Engineer: The target is a sequence from the bacterial polyketide synthase PksJ: MDKEQLINYMKMTLAEIIGCDADDIDENTSFFKLGITSVQALKVINKMRKKLNVEINPAAIFQYKCISDLAAYFLTLI

The starting binder is a nanobody: QVQLQESGGGLVQAGGSLRLSCAASGNTRSIYYMGWYRQAPGKEREFVAGIYSSGSIFYADSVKGRFTISRDNAKNTVYLQMNSLKPEDTAVYYCAVWDVGDAPGAEDEDYWGQGTQVTVSS

Here is the predicted structure of the unmutated complex.
Amino acid sequence: MDKEQLINYMKMTLAEIIGCDADDIDENTSFFKLGITSVQALKVINKMRKKLNVEINPAAIFQYKCISDLAAYFLTLI
Amino acid sequence: QVQLQESGGGLVQAGGSLRLSCAASGNTRSIYYMGWYRQAPGKEREFVAGIYSSGSIFYADSVKGRFTISRDNAKNTVYLQMNSLKPEDTAVYYCAVWDVGDAPGAEDEDYWGQGTQVTVSS
Repeated sequence: MDKEQLINYMKMTLAEIIGCDADDIDENTSFFKLGITSVQALKVINKMRKKLNVEINPAAIFQYKCISDLAAYFLTLI
Repeated sequence: QVQLQESGGGLVQAGGSLRLSCAASGNTRSIYYMGWYRQAPGKEREFVAGIYSSGSIFYADSVKGRFTISRDNAKNTVYLQMNSLKPEDTAVYYCAVWDVGDAPGAEDEDYWGQGTQVTVSS
């Protein structure tokens, strides 16, 4: 799975959780500006650990503040 | 279904210690992750510490060196030993569990406790 595929999967996942169109999500917009709650962010982390079959630092969403940065982090784990 | 029971919160003076417990019951064969989160009034819930079934442990930077997470697999219980407590640690502390479904293709579930209040006075 490459970075573009990860970003697209993360957009789809986040769109489902917050109830918007995945095409409206910019991967460089911060989770704060997207209005993501901490609980919603943890749901993203849990879905990604299942998709990638890896243990993910639960604090990653606080270190990597947008989809693009978080996807780059995930690539270091697979 | 997994049910979570938190305990150990209370009022303590700065520099003091508390030990939180969270016991998981119900269908617990597939508990993958157990963790602690906290929420101060008017703030978002934040990660504190987590432990995976593999034994991997993670801490938030703000508590590293002061808090210790541990797990008793026989009791399906996670503990948080909180030392050198500061007024900034005042929050409701929540236990969270990530369960891996037992059946092929089953959706994983995240479960949350009701929270236990920790108040650190100066």

How does it sit?

Analyst: Every structure and outcome here is a prediction, with no binding measurements behind it. Numbering runs sequentially along each chain, not by an antibody scheme. The binder's CDR3 meets a helical stretch of the target, with W98 against N46 and R49, D108 paired with R49 and K50, and D110 with K43. Framework residues cover the target's V39 and L42, while CDR2, Y33 and F47 meet its loop from E55 to A59.

Engineer: What does the binder substitution F58N do? That CDR2 ring rests on the target's N57 and P58.

Analyst: It comes out behind in the prediction, with no reliable pose. A small amide probably cannot replace a ring lying against proline.

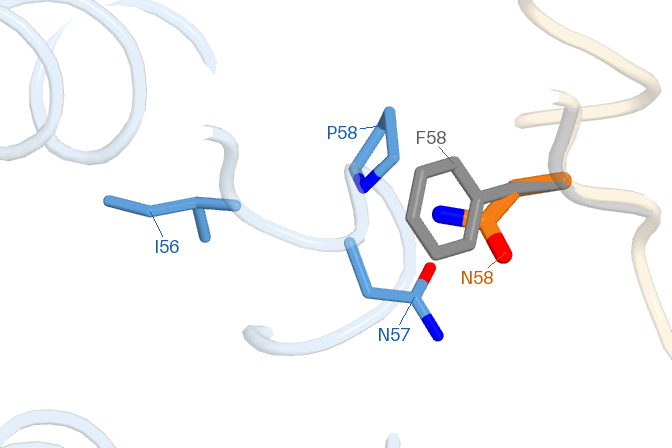
F58N near target I56, N57 and P58, with the variant laid onto the earlier pose; the old side chain is gray, the new one orange and the target blue. Each close-up shows one of several predicted models, with close polar atoms joined by dashes; a bond that most other predictions lack is treated as absent in the text.

Engineer: And D108N, which neutralizes the CDR3 partner of the target's R49 and K50?

Analyst: It is predicted to destabilize the complex, and the binder's placement becomes uncertain. The salt bridges may contribute, though this doesn't show that the position requires an acid.

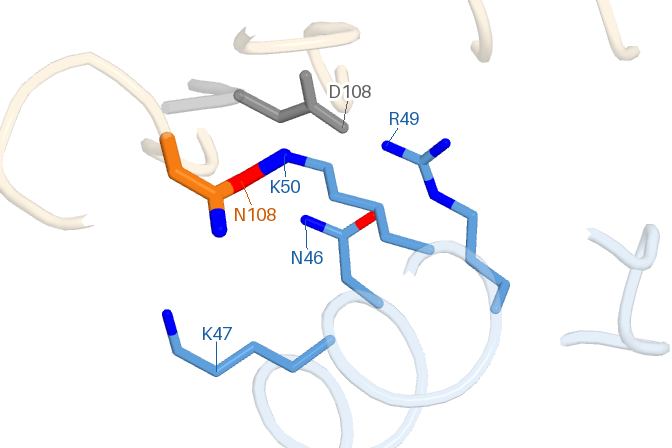
D108N with target N46, K47, R49 and K50.

Engineer: Y32 in CDR1 leans on the target's R49. What about Y32N?

Analyst: The prediction is essentially unchanged. N32 only grazes R49, but the binder's Y52 now contacts that arginine, perhaps compensating.

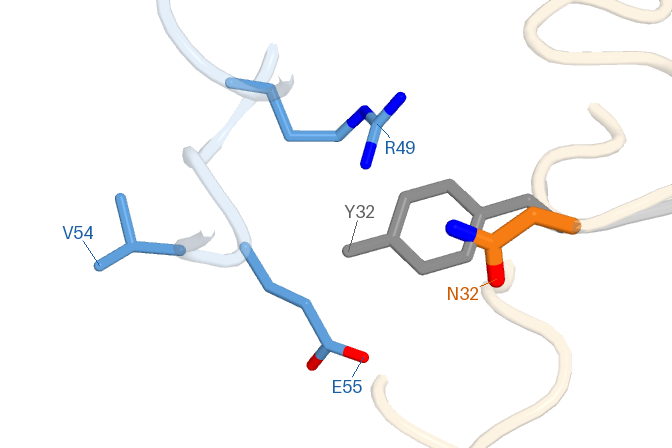
Y32N with target R49, V54 and E55.

Engineer: Suppose Y52F and D108K come together. Y52 lies against the target's E55 and hydrogen-bonds to its I56 backbone; D108 has those salt bridges.

Analyst: The pair comes out behind, without a dependable pose. One substitution removes a hydroxyl and the other reverses a charge, and their effects can't be separated here.

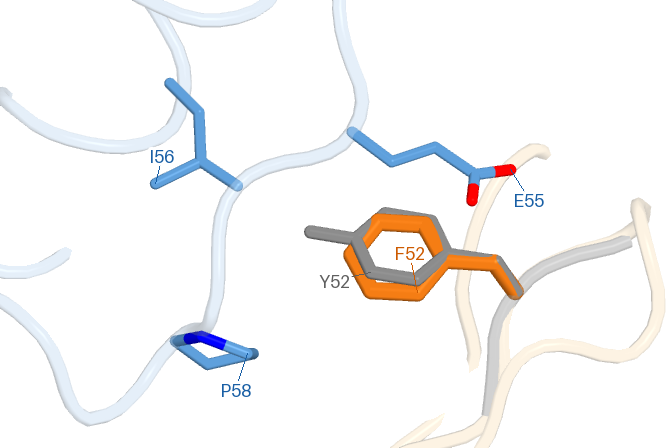
Y52F, with the variant laid onto the earlier pose, near target E55, I56 and P58.

Engineer: What if that same tyrosine changes alone, as Y52E?

Analyst: The prediction puts it behind, and no pose is trustworthy. Glutamate likely suffers from losing the ring and bringing negative charge beside the target's E55.

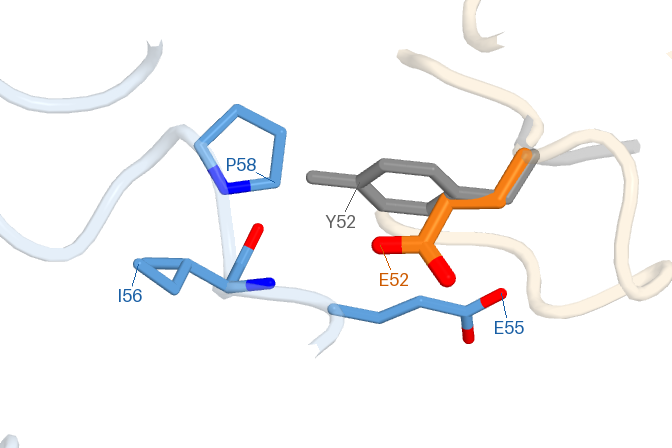
Y52E, laid onto the earlier pose, near target E55, I56 and P58.

Engineer: Does F58Q, a longer amide where the ring covers the target's N57 and P58, differ?

Analyst: It too is predicted to destabilize the complex, leaving the docking unresolved. Both amides presumably lack the flat, nonpolar face that suits proline.

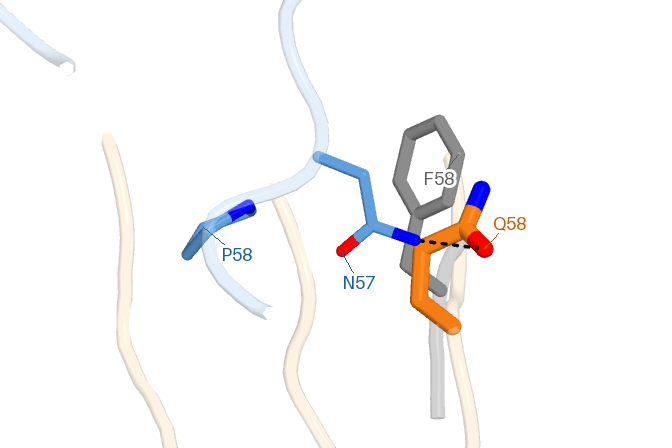
F58Q with target N57 and P58.

Engineer: D110 in CDR3 forms a salt bridge with the target's K43. How does D110E fare?

Analyst: It comes out ahead in the prediction and becomes the incumbent. E110 keeps the bridge, lies along K43 and hydrogen-bonds to the target's N46, while the binder's W98 gains contact with I45. The extra methylene seems to supply useful reach.

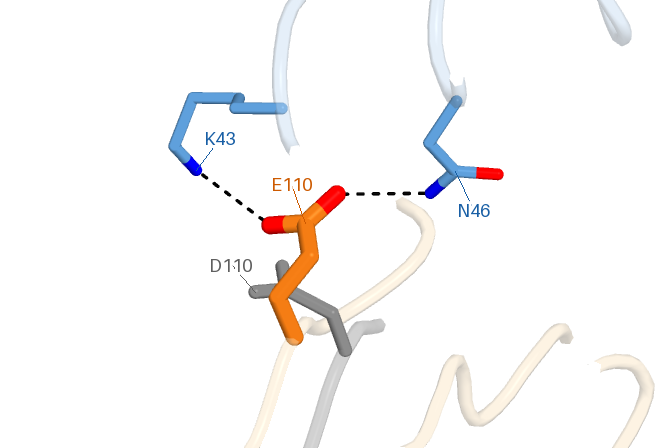
D110E with target K43 and N46.

Engineer: On that background, what about D99N? This CDR3 residue has no lasting target contact.

Analyst: It falls far behind in the prediction, with no reliable pose. Target contacts don't explain this; D99 might help shape CDR3.

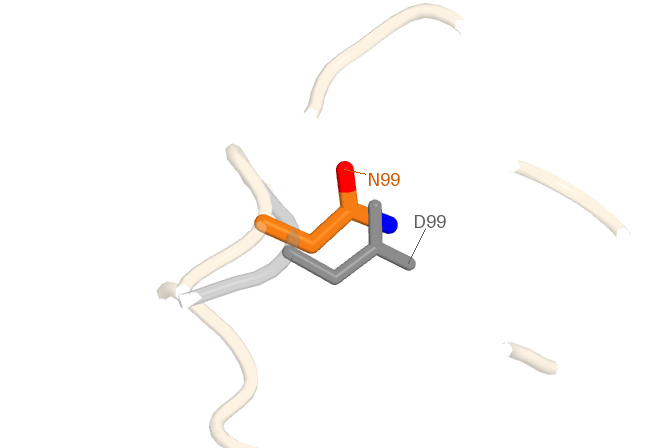
D99N, with no target residue close enough to draw.

Engineer: Now take Y32W with W98K. Y32 touches the target's R49, and W98 covers L42, I45, N46 and R49.

Analyst: Together they are predicted to destabilize the complex greatly, and the binder finds no clear position. Lysine may suit that partly greasy patch beside an arginine poorly, but the larger ring at 32 could also contribute.

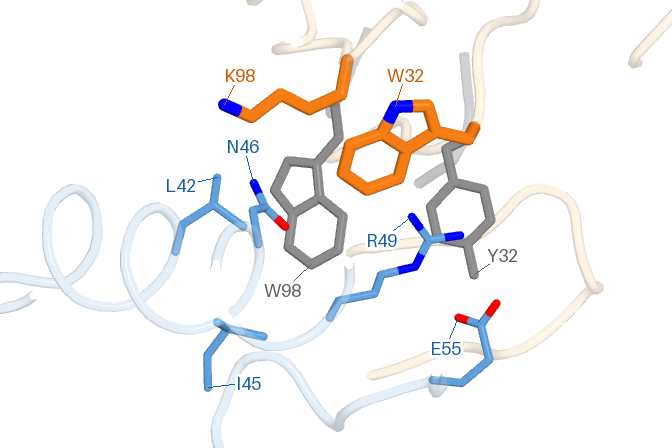
W98K and Y32W with target L42, I45, N46, R49 and E55.

Engineer: S56 in CDR2 hydrogen-bonds to the target's E55. What happens with S56Y?

Analyst: The variant comes out far behind, its pose uncertain. Tyrosine carries its hydroxyl much farther out, probably losing the bond and crowding the loop.

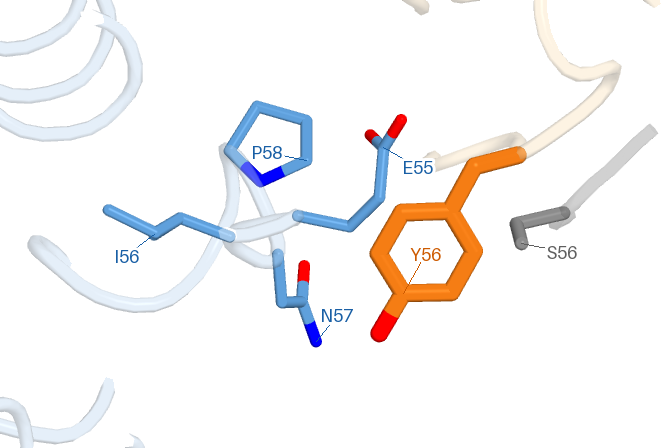
S56Y with target E55, I56, N57 and P58.

Engineer: How about W98I with V100T? W98 spans the target's helix from L42 to R49, and V100 just brushes R49.

Analyst: The prediction is about level, so the incumbent stays. I98 contacts L42 and N46, and T100 still only brushes R49. The binder's Y33 and E110 gain contact with L42, and D108 hydrogen-bonds to N46. These gains may offset what the ring provided, or the substitutions may cancel.

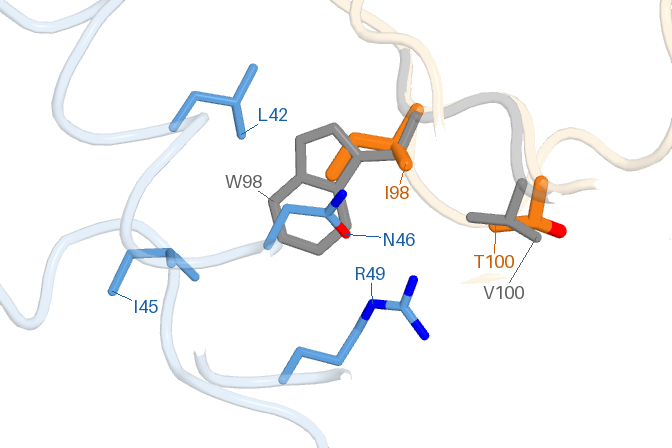
W98I and V100T with target L42, I45, N46 and R49.

Engineer: And W98I alone, replacing the same ring on that helix?

Analyst: It is predicted to stabilize the complex greatly and is the new incumbent. I98 sits against the target's L42 and N46. The binder's Y33 reaches L42, Y32 reaches E55, and D108 hydrogen-bonds to N46 as E110 lets go of it. A compact hydrophobe may let its neighbors settle closer. V100T apparently cancels this gain, for reasons the contacts don't reveal.

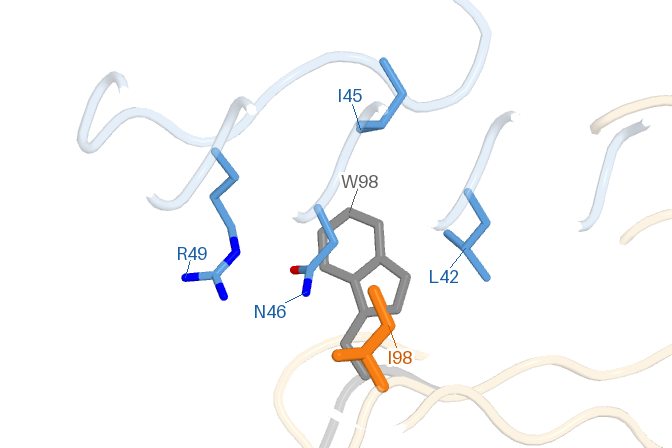
W98I with target L42, I45, N46 and R49.

Engineer: What of F58L with I98H? F58 now touches the target's I56, N57 and P58, and I98 touches L42 and N46.

Analyst: That variant lands far behind in the prediction, lacking a credible pose. Leucine loses the flat ring and histidine brings polarity beside L42; either could be responsible.

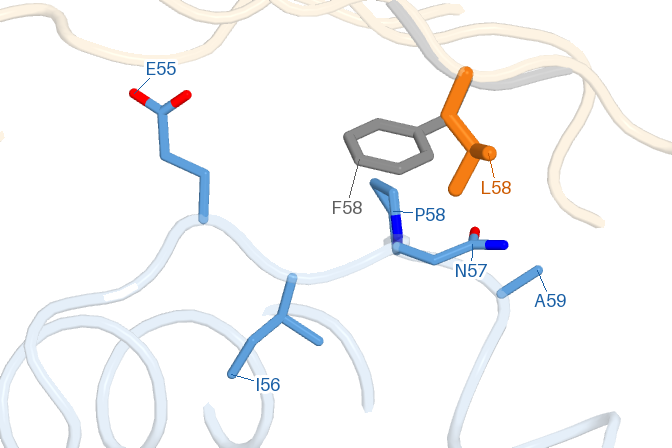
F58L, with the variant laid onto the earlier pose, near target E55 through A59.

Engineer: Consider Y33D with S56N. Y33 in CDR1 contacts the target's L42 and P58, and S56 bonds to E55.

Analyst: A large destabilization is predicted, with no settled placement. A charge between nonpolar residues is a plausible cause, but asparagine could also disturb the bond to E55.

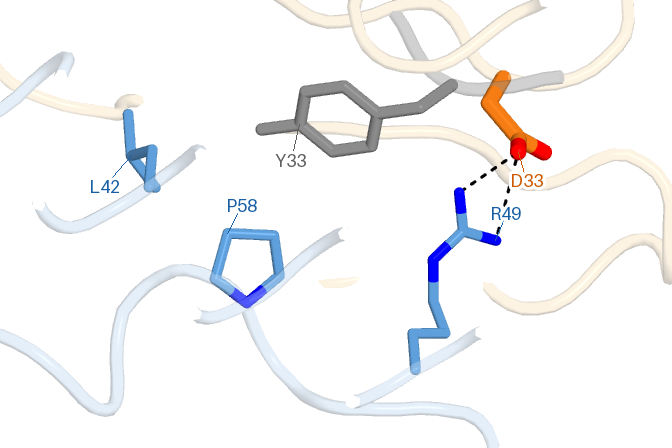
Y33D with target L42, R49 and P58.

Engineer: What about Y32V with D108K? Y32 touches the target's R49 and E55, hydrogen-bonding to the latter. D108 bonds to N46 and bridges to R49 and K50.

Analyst: This pair comes out ahead in the prediction and becomes the incumbent. V32 hardly reaches R49, and K108 holds no steady contact. Instead, the binder's E109 hydrogen-bonds to N46 and bridges to K50, while contact with the target's I56 passes from F58 to Y52. CDR3 seems to rearrange so that another acid faces the helix.

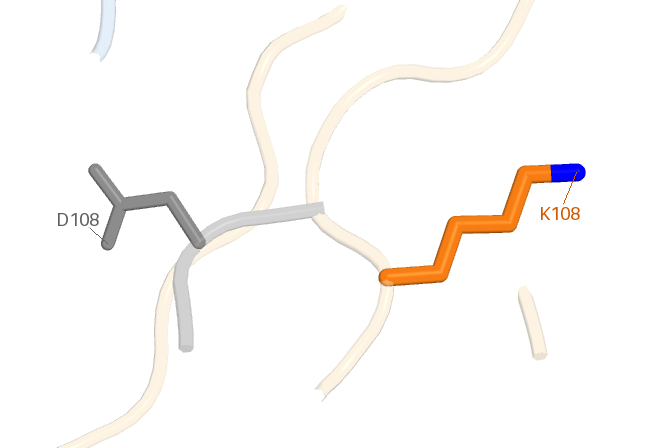
D108K, with the old binder laid onto the new pose and no target residue close enough to draw.

Engineer: Then K108D, keeping V32? The lysine has no persistent partner on the target.

Analyst: The reversal comes out behind. D108 regains N46, R49 and K50, and F58 regains I56, but E109 loses its bonds to N46 and K50. With V32 present, lysine is therefore favored, possibly because the acids compete and E109 fits better. Since asparagine fares poorly at 108 in the starting design, merely removing the charge may not suffice.

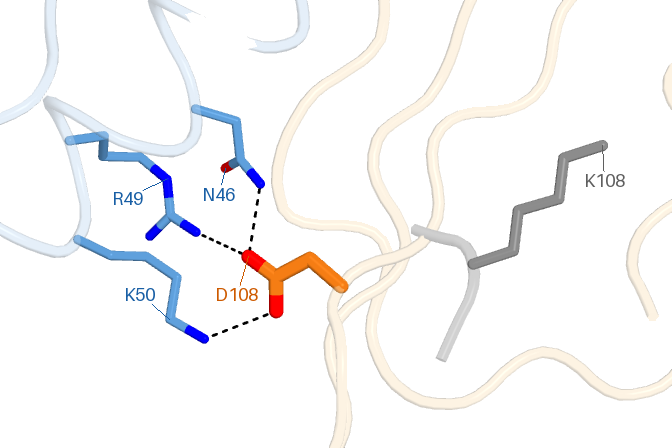
K108D, with the old binder laid onto the new pose, near target N46, R49 and K50.

Engineer: And Y52N with I98Q? Y52 rests on the target's E55 and I56 and bonds to the I56 backbone; I98 meets L42 and N46.

Analyst: They are predicted to destabilize the complex severely, leaving no convincing pose. Both trade nonpolar surface for amides, and neither can be blamed alone.

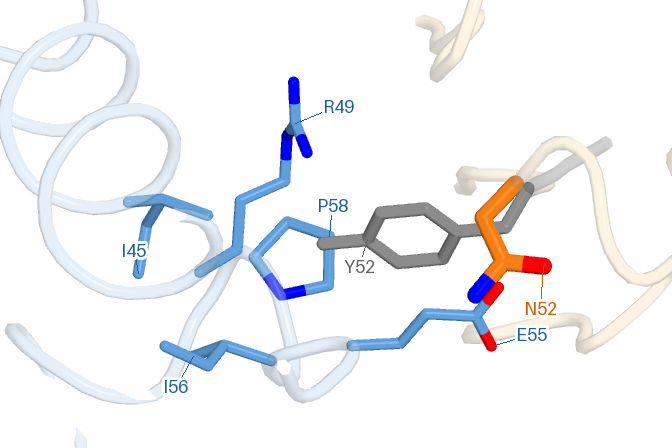
Y52N, with the variant laid onto the earlier pose, near target I45, R49, E55, I56 and P58.

Engineer: Which design is best overall?

Analyst: The one carrying Y32V, W98I, D108K and D110E, which comes out far ahead of the start with a confidently predicted interface: QVQLQESGGGLVQAGGSLRLSCAASGNTRSIVYMGWYRQAPGKEREFVAGIYSSGSIFYADSVKGRFTISRDNAKNTVYLQMNSLKPEDTAVYYCAVIDVGDAPGAEKEEYWGQGTQVTVSS

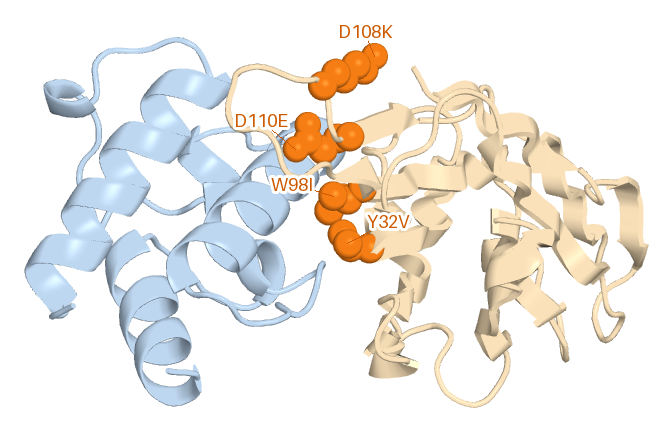
The whole final complex, target pale blue and binder pale orange, with side chains that differ from the start as orange spheres.

Engineer: So what does this target want from a binder?

Analyst: On the target's helix, the predictions favor compact, nonpolar I98 against L42 and N46, with glutamates at 109 and 110 reaching K50 and K43 and bonding to N46. Framework R45 and W112 hold the end around S38. On the target's loop, they favor aromatic Y33, F47 and F58 around P58, Y52 bonding to the I56 backbone, and small hydroxyls at 54 and 56 for E55.

They disfavor amides at 58, an acid at 52, bulk at 56, neutralizing D99, and V100T alongside I98. Polar residues at 33 and 98 look unpromising, though they appear only in paired substitutions. Position 32 needs no ring, and beside V32 the predictions prefer lysine at 108, even though aspartate forms salt bridges there.